# Side-chain changes in a minibinder against a Methylobacterium LprI family protein

The target was a lysozyme inhibitor LprI family protein from Methylobacterium, possibly a single domain of it.

Target sequence: MDDAEVGLAKAQDARQAKLDPNGRRNLDPAQKAWRRFRDLECQLETGYDAEHPDRNGSIMPMLIEECETAMTERRTRDLTDQLACPGGDMSCER

Starting binder sequence: RNPVMDKLLKFVEEHYEKVKAAGGKGKEDLFLNISNFLRVLKMKADSLSDDEVRYYTRKGEELIELAKKIS

Predicted complex (target, then binder):
């Protein structure tokens, strides 16, 4: 997980360096929204139960970490590979 | 074989050994972990071969039966 966060930070810095001033202003809010989405999506994907935490099992932190790592690595690729997908994420392939 | 599923399987197998060595203390948590392992397997089944699905299903079911035998 920490290695994936370092890779994301590097990708974000590299992308910021290529953006004009407007793109730089848009990147930080986009990343904040993506991080919130990642956290919620991994709760959905793993079946995390905040209302009944005794039902999660001691494996749940490992499941969350695997999900968050995978999503973080995908976001890192999206930030560095967007020349092949101008203006978007995985929906750019029209 | 699948690296994520192998990692999860190893976790549950090691947890079984700990619960067995502790005389069954933590058995409910062990059943929750096995249940989650099998649920993850179902979520990933489309990305696995039929042989992989059979292998991990068999391993999870064996762990359920072993856990039931803990006194």
């Amino acid at each position: 997980m920490d290695d994936a966060e370092v890779g994301l930070a590097k990708a974000q810095d590299a992308r910021q360096a290529k953006l004009d001033p407007n793109g730089r202003r848009n990147l930080d809010p986009a990343q904040k929204a993506w991080r919130r989405f990642r956290d919620l999506e991994c709760q959905l994907e793993t079946g995390y139960d905040a209302e009944h935490p005794d039902r999660n099992g001691s494996i749940m932190p490992m499941l969350i970490e695997e999900c968050e790592t995978a999503m973080t690595e995908r976001r890192t690729r999206d930030l560095t590979d967007q020349l092949a997908c101008p203006g978007g994420d995985m929906s750019c392939e029209r | 074989r699948n690296p994520v599923m192998d990692k999860l399987l190893k976790f549950v197998e090691e947890h079984y050994e700990k619960v067995k060595a502790a005389g069954g203390k933590g058995k409910e948590d062990l059943f929750l972990n096995i249940s989650n392992f099998l649920r993850v397997l179902k979520m990933k089944a489309d990305s696995l071969s039929d042989d992989e699905v059979r292998y991990y299903t068999r391993k999870g079911e064996e762990l359920i039966e072993l856990a039931k035998k803990i006194s």

The site comprised the target's Asn56–Gly57–Ser58 loop and nearby helical residues, including Thr46, Ile59, Met62, Leu63 and Glu66. The 71-residue binder met it with its first two helices.

Every structure and effect reported here was computed rather than measured. Each mutant was compared with its parent, the best design up to that point. Changed residues belong to the binder, and the residues they contact belong to the target.

## 1. Asn33 to Asp

Asn33, in helix 2, hydrogen-bonded to Ser58 and to the backbone of Ser58 and Ile59, and rested against Ile59. With Asp, predicted affinity was about level, and the parent was retained. The similarly shaped Asp kept both backbone bonds, perhaps enough to offset losing the other bond to Ser58.

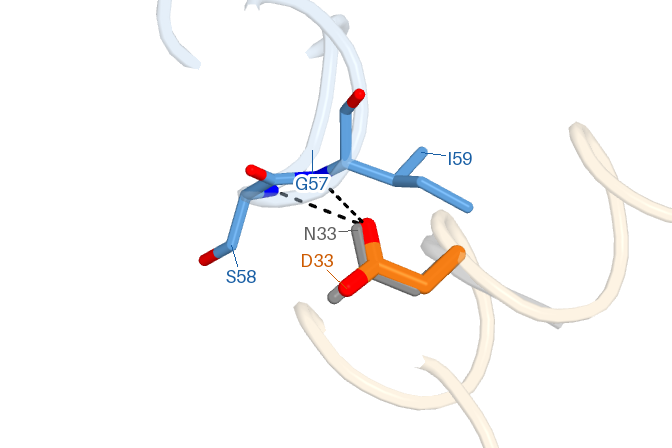
Asn33 to Asp beside target Gly57, Ser58 and Ile59, with the old side chain gray, the new one orange and target residues blue. The close-ups each come from a single predicted structure, whose polar contacts are dashed; a bond that most other predictions lack is treated as absent in the text.

## 2. Val4 to His and Leu8 to Pro

In helix 1, Val4 only grazed Glu66, while Leu8 lay against Met62 and Leu63. The mutant was predicted to outbind the parent and replaced it. His4 hydrogen-bonded to Glu66 and Glu73 and touched Thr69 and Ala70, while Pro8 kept the leucine's contacts and added Glu66. A hydrogen-bond donor plausibly suited this acidic patch, but neither change was tested alone.

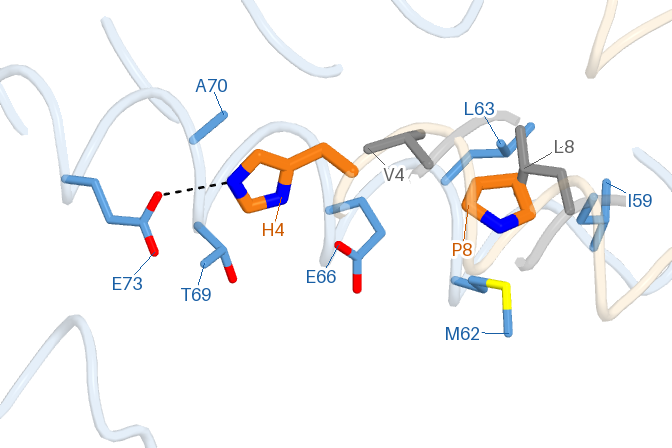
Val4 to His and Leu8 to Pro, with target Met62, Leu63, Glu66 and Glu73.

## 3. Asn33 to Phe

Asn33 was hydrogen-bonded to the target at Ser58 and Ile59. With Phe, the modelled interface became far weaker, and the change was discarded. The mutant could not be placed reliably on the target. A bulky ring unable to form those bonds probably could not fit so close to the backbone.

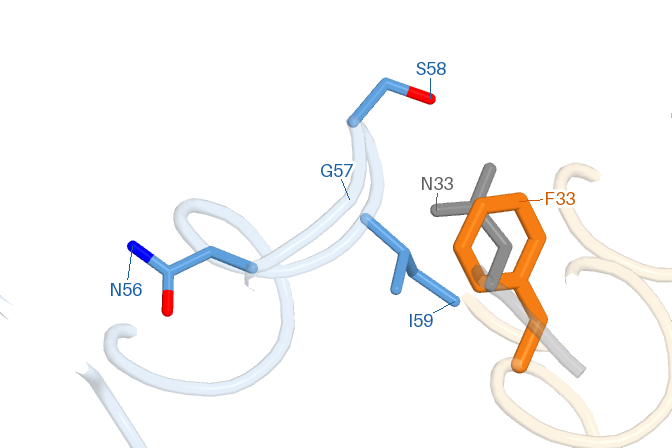
Asn33 to Phe, with target Asn56 through Ile59.

## 4. Arg39 to Tyr

In the parent, Arg39 of helix 2 only brushed the stretch from Leu44 to Gly47. Tyr left the binder better at binding in the model, and this mutant became the parent. Tyr39 settled against Thr46 and Gly47, and binder Asn36 gained a bond to the Gly57 backbone and contact with Ile59 and Met60. His4 lost its bonds to both glutamates. A flat ring probably covered the exposed surface around Gly47 better than a flexible, charged chain.

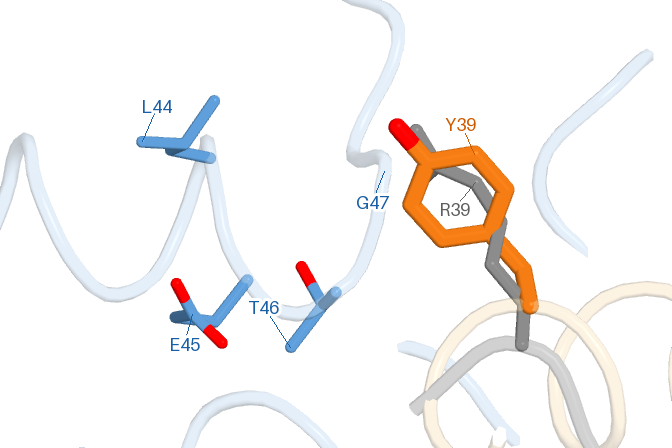
Arg39 to Tyr, with target Leu44 through Gly47.

## 5. Lys7 to Arg and Glu61 to Ile

Lys7, in helix 1, lay against Met62 and formed a salt bridge with Glu66. Binder Glu61, in helix 3, had no lasting target contact. Computed affinity was essentially unchanged, so the parent stood. Arg7 reproduced the lysine's contacts, as expected of another long cation, and Ile61 stayed clear of the target.

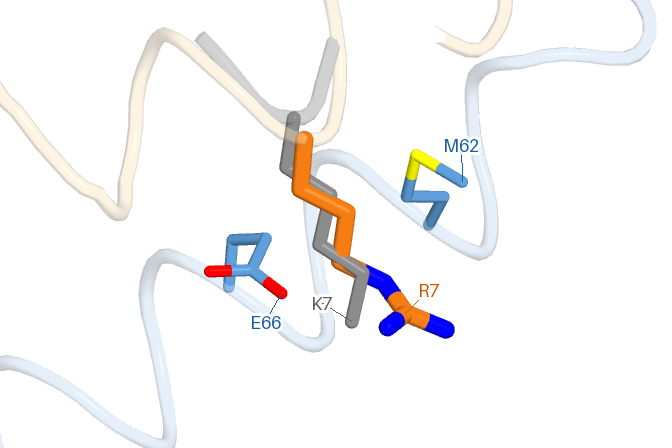
Lys7 to Arg, with target Met62 and Glu66.

## 6. Pro8 to Leu and Val40 to Trp

Pro8 touched Leu63, and Val40, in helix 2, touched Thr46 and Leu63. Together these changes were predicted to leave binding much as it was, and neither was kept. Leu8 additionally reached Ile59, Met62 and Glu66, and Trp40 reached Glu45 and Cys67. The site apparently had room for larger hydrophobic groups, though the wider contact brought no net benefit.

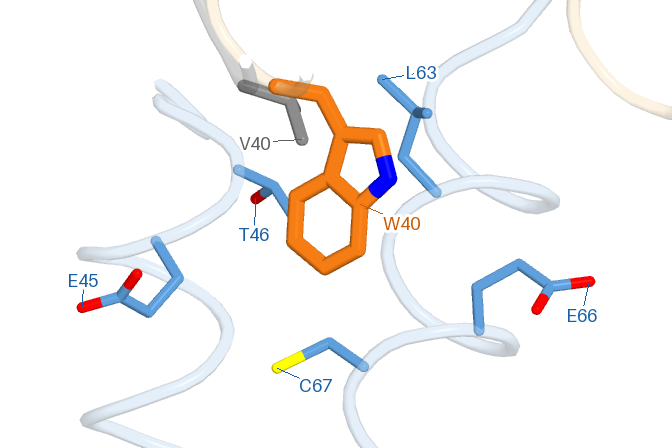
Val40 to Trp, with target Glu45, Thr46, Leu63 and Cys67.

## 7. Lys7 to His and Asn33 to Gln

Lys7 supplied the salt bridge to Glu66, and Asn33 the bonds to the Ser58 and Ile59 backbone. Predicted affinity fell, and the mutant was set aside. His7 hydrogen-bonded to Glu66 but lost the salt bridge and the Met62 contact. Gln33, one methylene longer than Asn, still bonded to Ser58 but lost both backbone bonds. Either change could have been responsible.

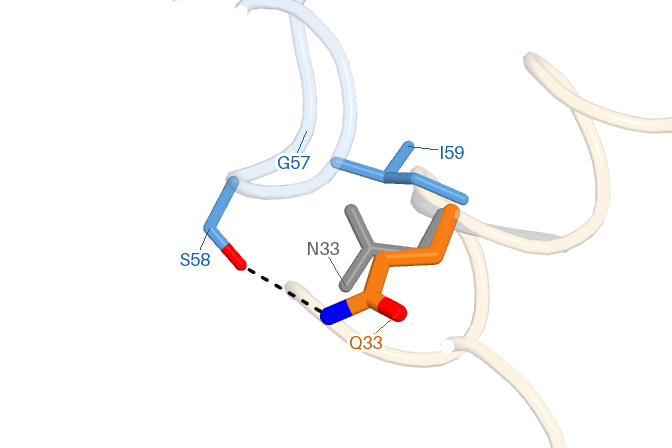
Asn33 to Gln, with target Gly57, Ser58 and Ile59.

## 8. Pro3 to Ala

Pro3, near the start of helix 1, made no persistent target contact. The Ala mutant matched the parent in predicted binding and was not adopted. Ala3 also lay outside the interface, which probably explains the result.

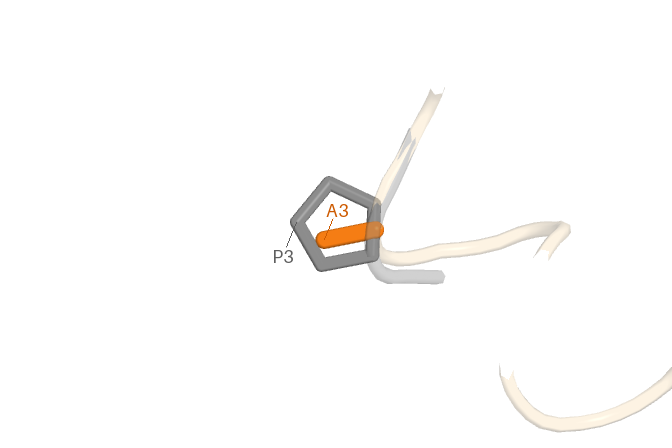
Pro3 to Ala, with no target residue near enough to show.

## 9. Lys7 to Arg

Lys7, which touched Met62 and paired with Glu66, was now changed alone. The modelled interface became neither stronger nor weaker, and Lys stayed. Arg preserved both interactions, suggesting that either long, positive side chain could serve.

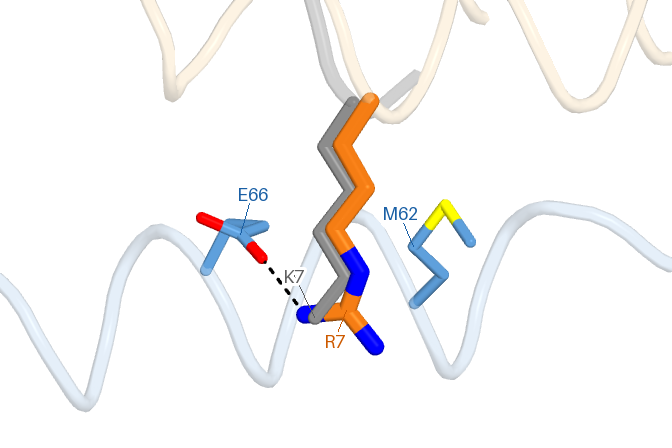
Lys7 to Arg, beside target Met62 and Glu66.

## 10. Leu66 to Glu

Binder Leu66 sat in helix 3 without regular target contact. In the model, Glu left binding no better or worse, and the parent was kept. The new carboxylate found no target partner either, so its charge probably mattered little to the interface.

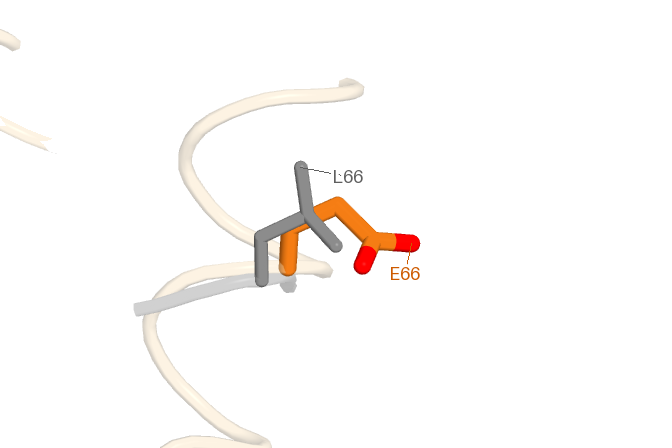
Binder Leu66 to Glu, with no target residue close enough to draw.

## 11. Asn33 to Ser and Tyr39 to Trp

Asn33 engaged Gly57, Ser58 and Ile59, while Tyr39 covered Thr46 and Gly47. The mutant showed a loss in computed affinity and was dropped. Ser33 kept the backbone bonds but lost the Gly57 contact and the other Ser58 bond. Trp39 kept the tyrosine's contacts and added bonds to the Leu44 and Glu45 backbone. The shorter serine was a plausible cause, although the two effects were not separated.

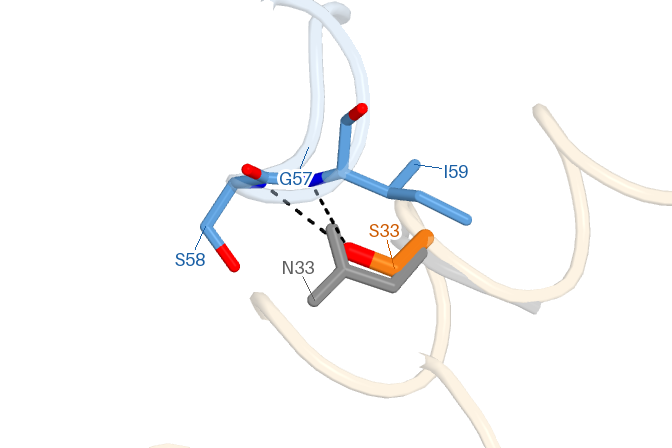
Asn33 to Ser, with target Gly57, Ser58 and Ile59.

## 12. Arg1 to Met

Arg1, in the binder's N-terminal loop, did not consistently touch the target. Met was predicted to leave binding unaffected and was not carried forward. It too made no lasting contact, so the lost charge was presumably unimportant to recognition.

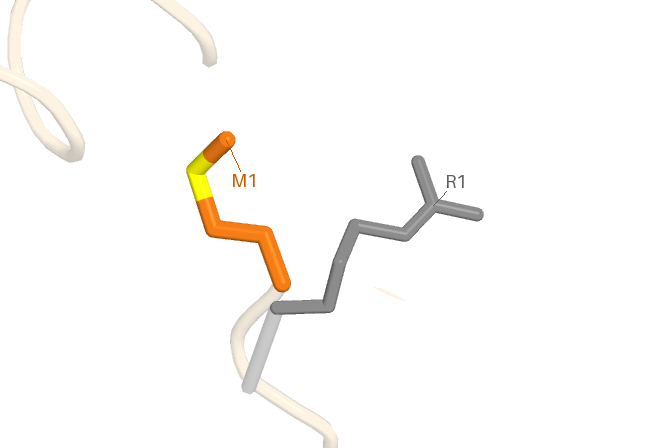
Arg1 to Met, with no target residue within drawing range.

## 13. Asn36 to Phe and Tyr39 to Arg

Asn36, in helix 2, bonded to the Arg55 and Gly57 backbone and touched Ile59 and Met60. Tyr39 lay over Thr46 and Gly47. Predicted affinity declined, and the parent remained. Phe36 contacted Gly47, Arg55, Asn56 and Met60 but formed no hydrogen bonds. Arg39 touched Thr46 and Gly47 and bonded to the Leu44 and Thr46 backbone. Losing the Asn36 bonds may have been costly, but restoring Arg39 also undid an earlier favorable change.

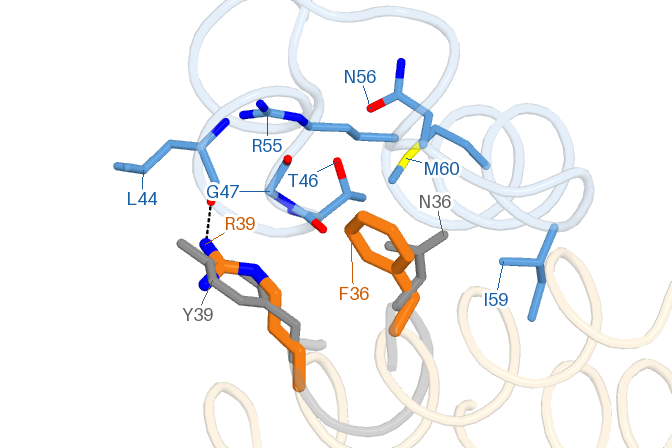
Asn36 to Phe and Tyr39 to Arg, with target Thr46, Gly47, Arg55, Asn56 and Met60.

## 14. Asn33 to Asp

Asn33, still bonded to Ser58 and Ile59, was changed to Asp in a parent now carrying His4, Pro8 and Tyr39. This mutant was predicted to bind less well than its parent and was not kept. Asp33 retained the hydrogen bonds but lost contact with Gly57. Binder Asp29 stopped packing against Ser58, as it had in the first mutant. The contacts did not clearly explain why Asp was tolerated there and not here.

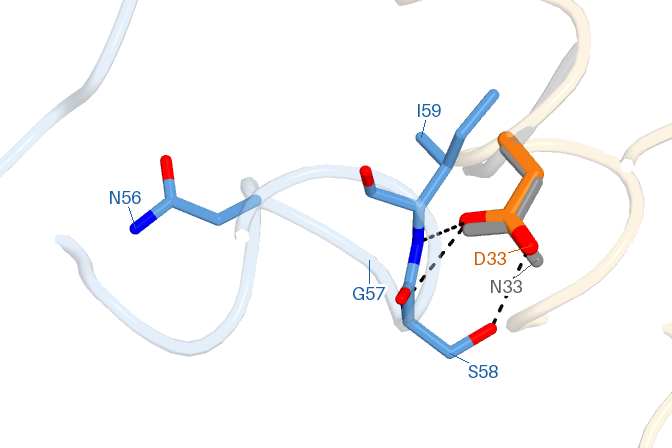
Asn33 to Asp, with target Asn56 through Ile59.

## 15. Leu32 to Phe

Leu32, in helix 2, rested on Arg55 and Gly57. With Phe, the modelled interface was about as strong, and Leu was retained. The ring kept Arg55 and traded Gly57 for Asp54, apparently an even exchange.

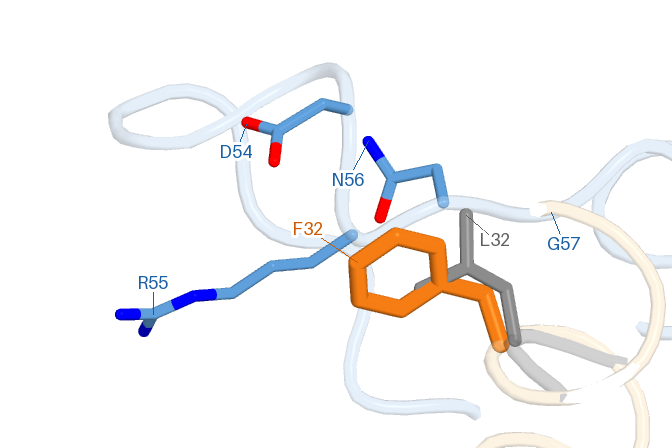
Leu32 to Phe, with target Asp54 through Gly57.

## 16. Phe11 to Tyr and Leu32 to Ile

Phe11, in helix 1, covered Ser58, Ile59 and Met62, while Leu32 met Arg55 and Gly57. In the model, the pair made no appreciable difference to binding, so the parent stood. Tyr11 still lay on Ile59 and Met62 and now bonded to the Ser58 backbone, while Ile32 kept the leucine's partners. Both changes were conservative and probably preserved the fit.

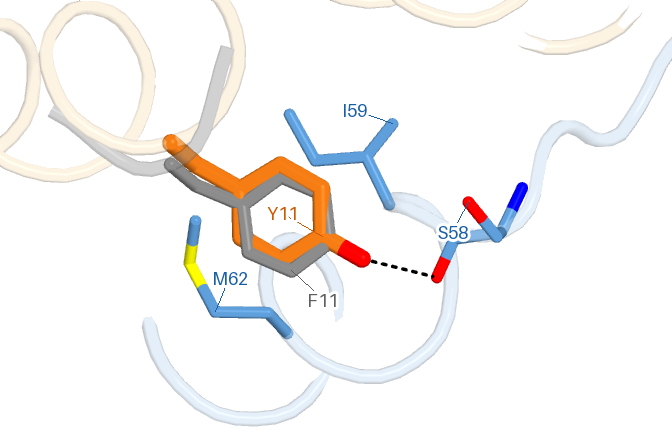
Phe11 to Tyr, with target Ser58, Ile59 and Met62.

## What the predictions favored

The best design was mutant 4, which carried Val4 to His, Leu8 to Pro and Arg39 to Tyr. It was predicted to bind better than the starting design, with a confidently modelled interface.

Final binder sequence: RNPHMDKPLKFVEEHYEKVKAAGGKGKEDLFLNISNFLYVLKMKADSLSDDEVRYYTRKGEELIELAKKIS

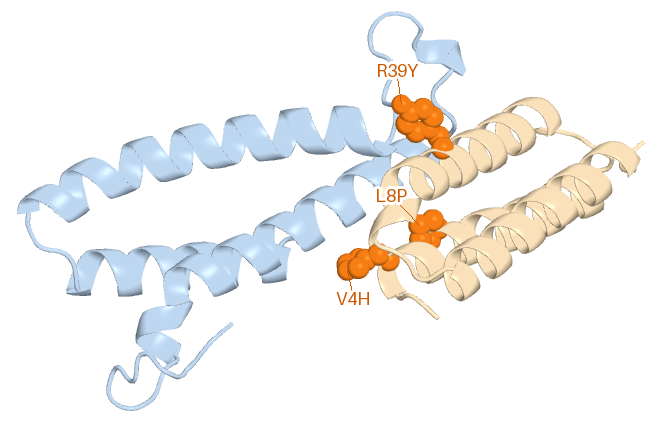
The final complex, with the target pale blue, the binder pale orange and the changed side chains as orange spheres.

The predictions favored compact polar side chains facing the target's Arg55–Ile59 segment, where binder Asp29, Asn33 and Asn36 supplied hydrogen bonds. Position 33 appeared especially demanding: Phe was strongly disfavored, Asp was neutral or harmful depending on the parent, and Gln and Ser each appeared in a mutant with weaker predicted binding.

Around these bonds, the models favored Tyr39 over Arg against Thr46 and Gly47. Hydrophobic side chains completed the interface: an aromatic ring at position 11 on Ile59 and Met62, Leu32 or a similar residue on Arg55, Pro8 and Val40 on Leu63, and Met43 on Leu44 and Glu45. Lys or Arg at position 7 paired equally well with Glu66. His4 and Pro8 helped as a pair, although the histidine's bonds did not persist in the final model.

The predictions argued against replacing Asn33 and, less certainly, against giving up the Asn36 bonds or the position 7 salt bridge. Extra bulk at positions 8, 32 and 40 offered no gain in the mutants tried, nor did changes away from the interface.